The starting design is a nanobody modelled against a DUF4325 domain-containing protein from Leptospira, on which it occupies a mostly helical surface and the edge of a strand.

Target sequence: MVLKLLDYVSNGSSAMEGNEIFEILLNLLETNENISISFKGLGAVSSSFVNSAFIRLLDKYSFNEIQKRIKFIDTLKIHNNLIKQRFQFETSTRLTNTKV

Starting nanobody: QVQLVESGGGLVQPGGSLRLSCAASGFLLSDNNTYWVRQAPGKGPEWLSHMNADGSTIKYTDSVKGRFTISRDNAKNTLYLQMNSLKPDDTAVYYCVAFYFDYTVRLYWGQGTQVTVSS

Numbering runs sequentially along each chain, without an antibody scheme. The nanobody's CDR1 lies along the target helix carrying K84, Q88 and S92, while CDR3 reaches across the target's F63, F87 and F72. All structures and shifts in binding here are computed, and none is measured. Each variant is compared with the baseline, the best design up to that point.

Is N33S worth synthesizing for tighter binding? In CDR1, N33 rests against the target's Q88 and hydrogen-bonds to both Q88 and S92. No, it is predicted to bind worse. Serine keeps the main-chain bond to Q88 but loses the side-chain bonds, probably because it is too short to make them.

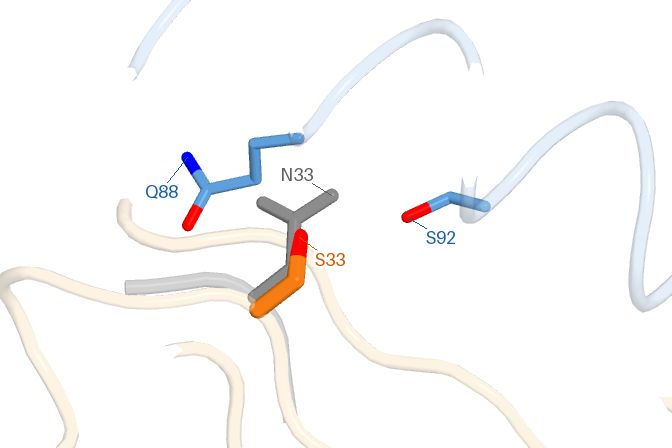
N33S beside the target's Q88 and S92, with the old side chain gray, the new one orange and target residues blue. The close-ups each come from a single predicted structure, whose polar contacts are dashed; a bond that most other predictions lack is treated as absent in the text.

Would Y103N make a stronger or a weaker candidate? Y103, in CDR3, pairs backbone to backbone with the target's F72, and its ring makes no steady contact. Stronger, the prediction says. Asparagine keeps that pairing and adds a bond to the F72 backbone, so a small amide seems better suited to this strand edge. Y103N joins the baseline.

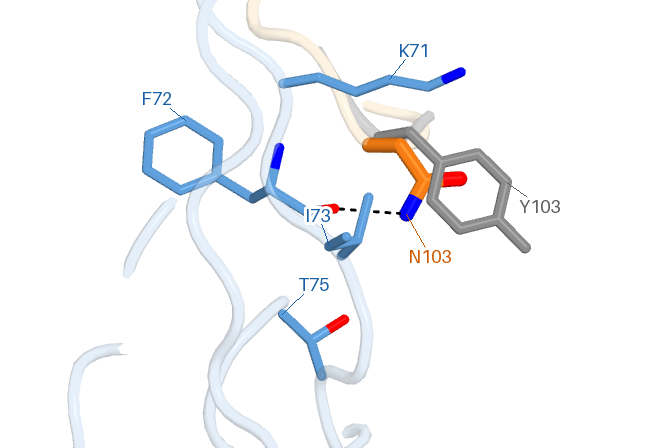
Y103N with the target's K71, F72, I73 and T75.

What should we expect from T104V, next door, where threonine leans on the target's K71? Binding is predicted to improve. Valine touches the target's Q67 as well as K71. It has nearly threonine's shape, with a methyl replacing the hydroxyl, which probably suits the hydrocarbon stretches of those long side chains. We keep this change too.

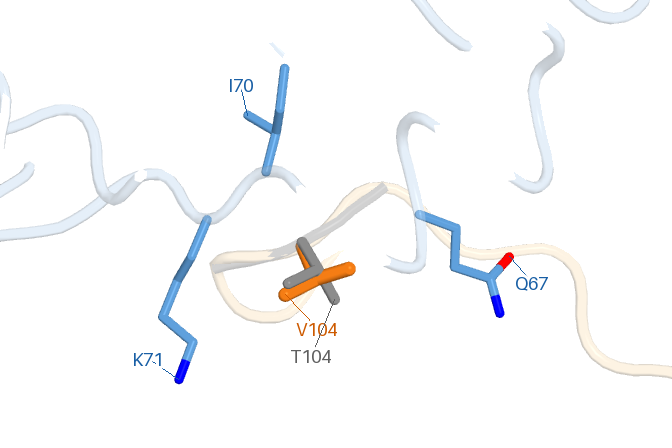
T104V with the target's Q67, I70 and K71.

Does Y35F merit making, given that this CDR1 tyrosine touches and hydrogen-bonds to the target's S92? Yes, the model favors it. The ring now lies against the target's T91, L95 and T96, while the nanobody's N33 gains bonds to T91 and the Q88 backbone, and its H50 bonds to S92. Removing the hydroxyl may let the ring settle onto a more hydrophobic patch while a neighbor takes over the polar job. Y35F is carried forward.

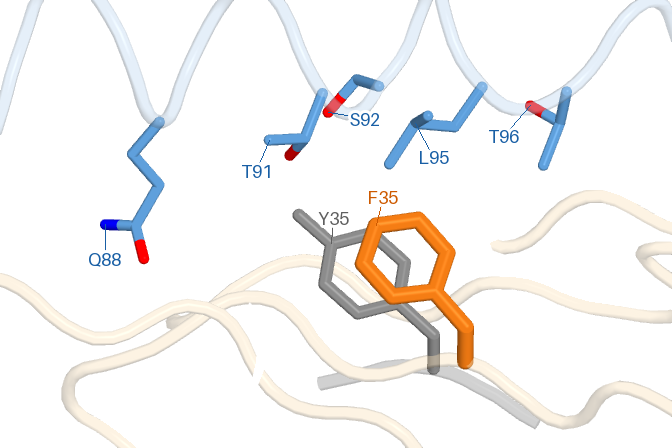
Y35F with the target's Q88, T91, S92, L95 and T96.

Does N33Q strengthen or weaken the design, now that N33 bonds to the target's Q88, T91 and S92? It is predicted to be much weaker. Glutamine offers the same amide one carbon farther out, yet of the hydrogen bonds only the main-chain one to Q88 survives. With serine also falling short, the exact placement of the amide seems to matter.

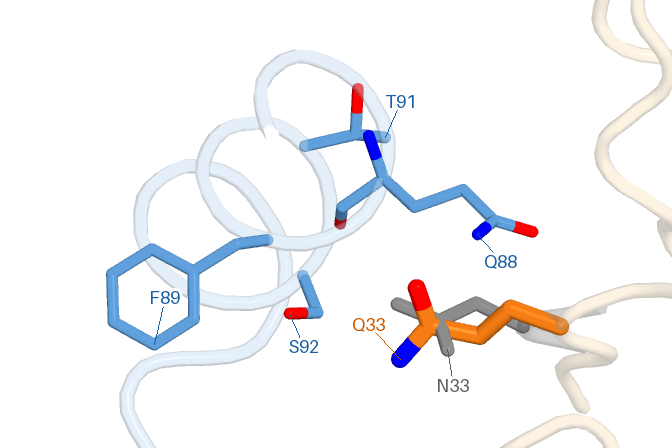
N33Q with the target's Q88, F89, T91 and S92.

How should V105L fare, where the CDR3 valine sits against the target's F63 and F87? Predicted binding is greatly impaired. Leucine keeps both contacts and even reaches the target's F72, but the nanobody's N33 and H50 lose their bonds to T91 and S92 respectively. The extra bulk may shift the whole binder, so an added contact need not mean a better fit.

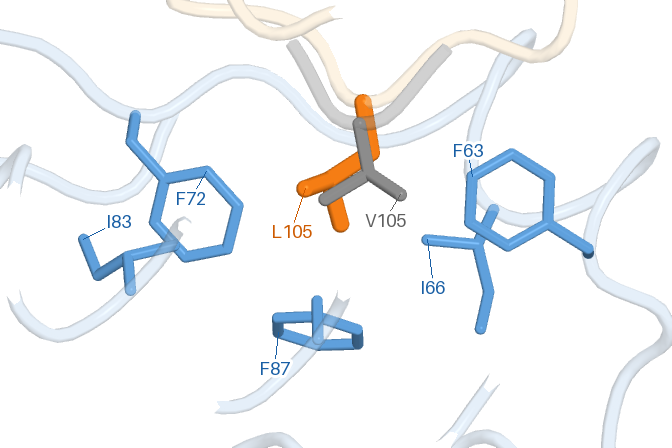
V105L with the target's F63, I66, F72, I83 and F87.

Is F99N a variant to synthesize? F99, in CDR3, lies against the target's K84, F87, Q88 and T91. No, it is expected to bind far worse. The model finds no reliable placement for the nanobody, so there are no new contacts to read. A small polar amide presumably cannot replace the broad hydrophobic face of the ring.

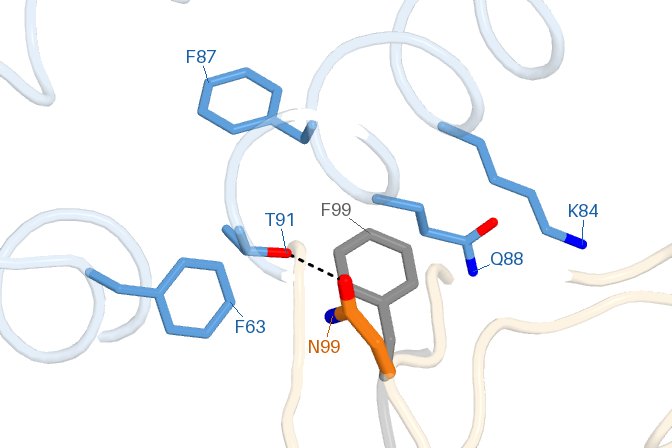
F99N with the target's F63, K84, F87, Q88 and T91.

Would R106K be stronger or weaker, when this CDR3 arginine touches only the target's Q67? Far weaker, by prediction. Lysine keeps the charge and the contact, although the nanobody's N33 loses bonds to T91 and the Q88 backbone. The local contacts do not explain the drop, but positive charge alone appears insufficient.

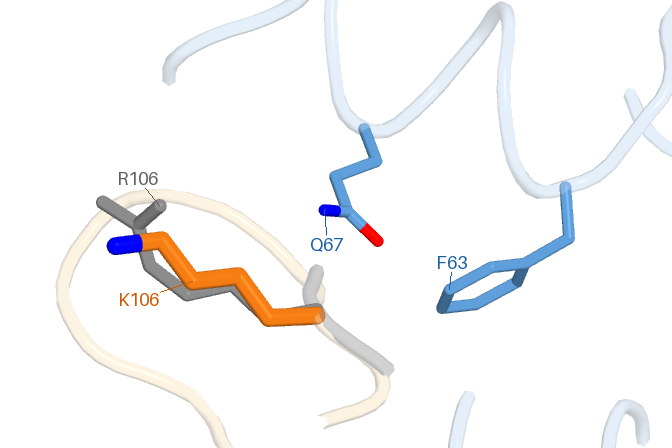
R106K with the target's F63 and Q67.

What is the outlook for F101L? This CDR3 ring nestles among the target's F72, N80, I83 and K84. The computed binding is much poorer. Leucine still touches N80 and K84 but misses F72 and I83, the two hydrophobic partners. It probably lacks the reach and flat surface to fill that recess.

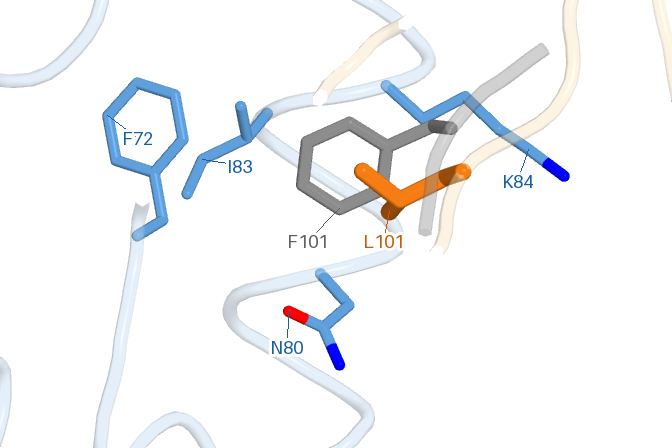
F101L with the target's F72, N80, I83 and K84.

Would N33T repay synthesis, with threonine replacing the asparagine that bonds to the target's Q88, T91 and S92? No, the prediction is for worse binding. Threonine stays against Q88 and holds the main-chain bond but, like serine and glutamine, makes none of the side-chain bonds. The likely requirement is an amide at just asparagine's length.

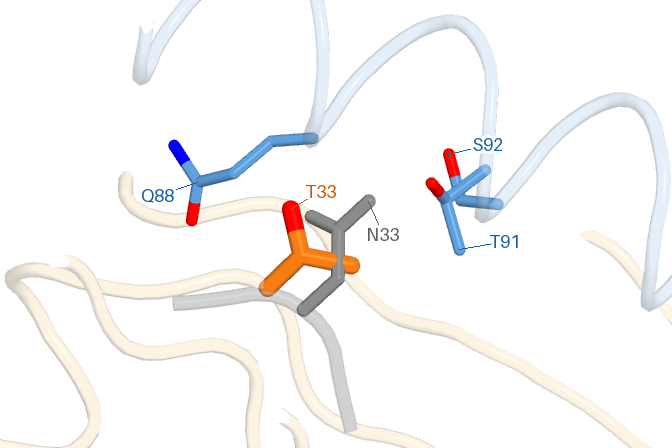
N33T with the target's Q88, T91 and S92.

Is F35A a stronger candidate or a weaker one? The ring being removed covers the target's T91, L95 and T96. Much weaker, in the model. Alanine makes no lasting contact with the target, and the nanobody's N33 and F99 both lose hold of T91. This position seems to do well without a hydroxyl but to need the ring's bulk.

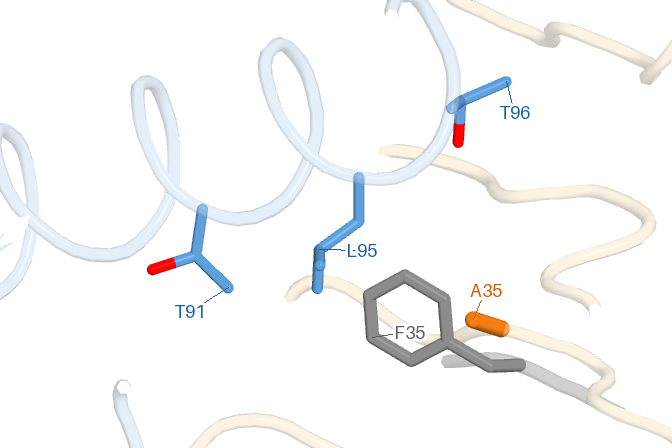
F35A with the target's T91, L95 and T96.

What do we expect of R106F, which puts a ring where arginine meets the target's Q67? A large loss of predicted binding. Phenylalanine still touches Q67, and the nanobody's N103 loses a bond it has acquired to the target's N80. That seems too little to explain the result, though a flat side chain is evidently no substitute either.

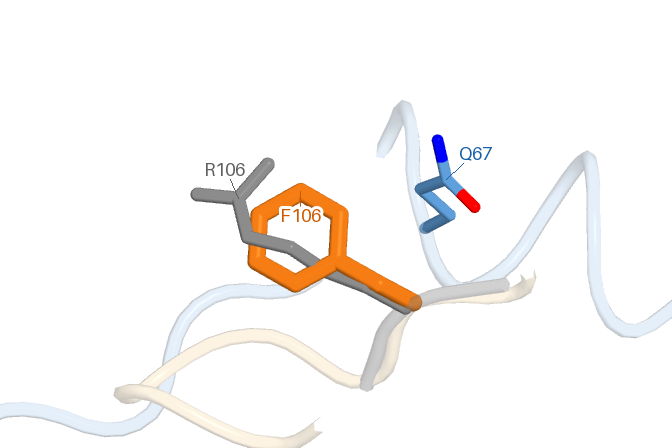
R106F with the target's Q67.

Should we make F99W, enlarging the ring that lies against the target's K84, F87, Q88 and T91? No, it is predicted to bind far worse. As with asparagine, no dependable complex emerges. Tryptophan is aromatic but may be too large, which suggests that size matters here along with hydrophobicity.

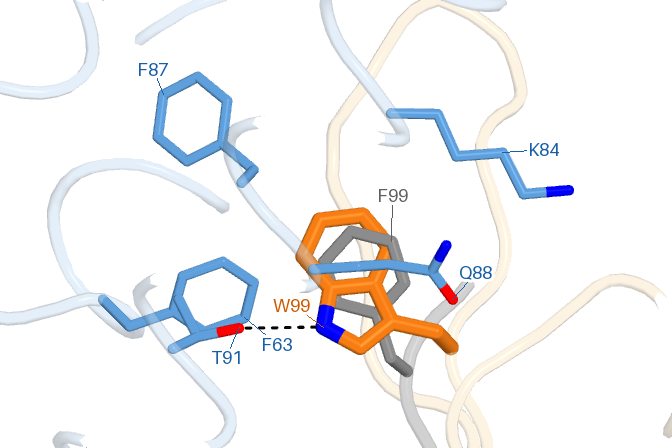
F99W with the target's F63, K84, F87, Q88 and T91.

Which way does R106E move the design, reversing the charge that sits against the target's Q67? Toward much weaker predicted binding. Glutamate keeps the contact, and the nanobody's N103 again loses its bond to N80. Positive, neutral and negative replacements all fare badly, so arginine may help shape the loop, but the contacts leave the reason open.

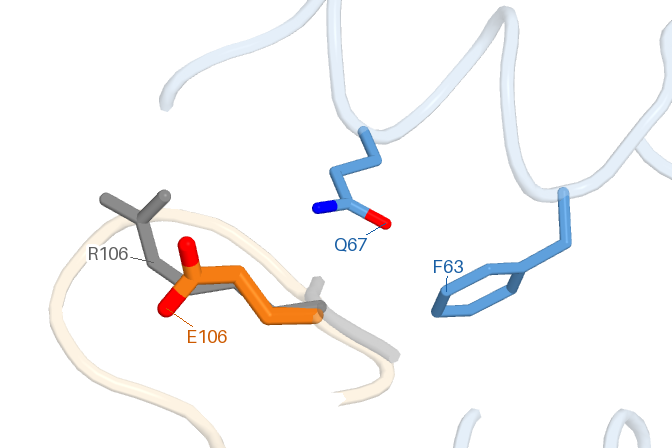
R106E with the target's F63 and Q67.

How should V104I compare, where valine touches the target's Q67 and K71? Predicted binding is about the same. Isoleucine meets the same two residues, and its extra carbon apparently finds nothing more to do. The baseline keeps valine.

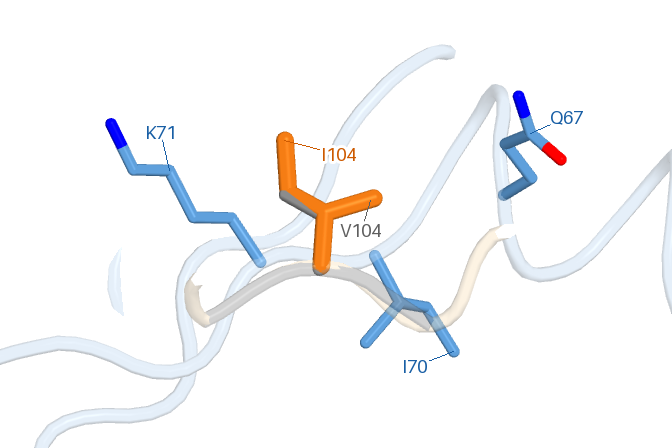
V104I with the target's Q67, I70 and K71.

Is N32T worth making, when this CDR1 asparagine hydrogen-bonds to the target's K84? No, the model has it binding far worse. Threonine bonds to the target's Q88 instead, and the nanobody's D31 and N33 lose their main-chain bonds to K84 and Q88. Asparagine probably holds this stretch of loop in position for its neighbors.

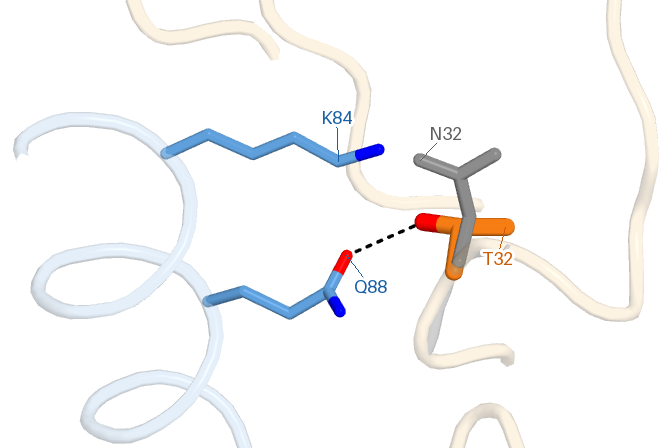
N32T with the target's K84 and Q88.

Would N103G be stronger or weaker? In the baseline, N103 bonds to the target's F72 backbone, T75 and N80. Weaker, as computed. Glycine retains only the backbone pairing with F72, and it may also loosen the loop. This suggests that asparagine's advantage over tyrosine comes from its own hydrogen bonds, beyond simply being smaller.

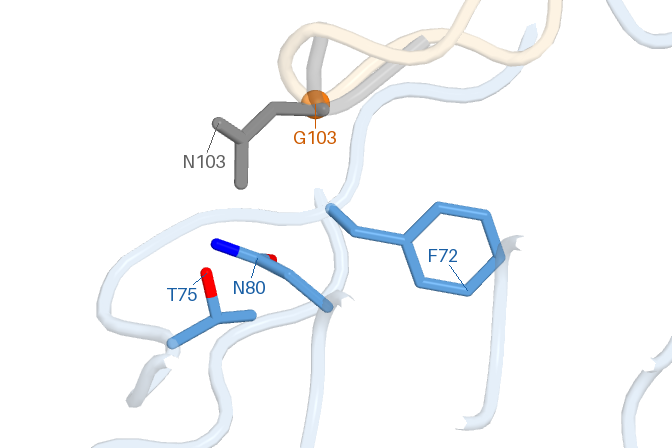
N103G with the target's F72, T75 and N80.

What outcome awaits F99L, which sets a branched side chain where the ring meets the target's K84, F87, Q88 and T91? Binding is predicted to suffer greatly. Leucine touches F63, Q88 and T91 but loses K84 and F87, and the nanobody's N33 and N103 also give up hydrogen bonds. Taken with asparagine and tryptophan, this points to a space that closely fits phenylalanine.

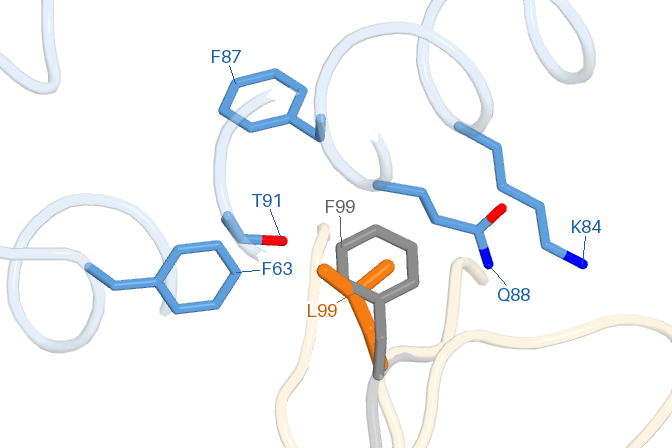
F99L with the target's F63, K84, F87, Q88 and T91.

The best design overall is Y35F/Y103N/T104V. Its predicted binding is far better than that of the starting nanobody, and its interface is modelled with confidence.

Final nanobody: QVQLVESGGGLVQPGGSLRLSCAASGFLLSDNNTFWVRQAPGKGPEWLSHMNADGSTIKYTDSVKGRFTISRDNAKNTLYLQMNSLKPDDTAVYYCVAFYFDNVVRLYWGQGTQVTVSS

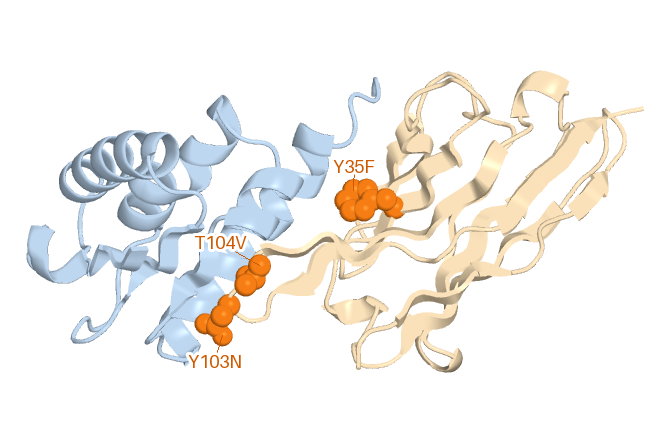
The whole final complex, with the target pale blue, the nanobody pale orange and the side chains that differ from the start as orange spheres.

So what does this target want from a binder? The predictions favor closely fitted hydrophobic side chains: phenylalanine at binder position 99 against the target's F87 and Q88, another at 101 reaching F72 and I83, and another at 35 over T91, L95 and T96. Valine suits binder position 105, against the target's F63 and F87, while 104 accepts valine or isoleucine beside Q67 and K71.

Around these, the predictions favor asparagines: at binder position 32 for the target's K84, at 33 for Q88, T91 and S92, and at 103 for the F72 backbone, T75 and N80. They also favor keeping the binder's R106, for reasons that remain unclear. They argue against resizing the fitted side chains at 35, 99, 101 and 105, against hydroxyls at 35 and 104, and against trading those asparagines for other residues, however similar they look.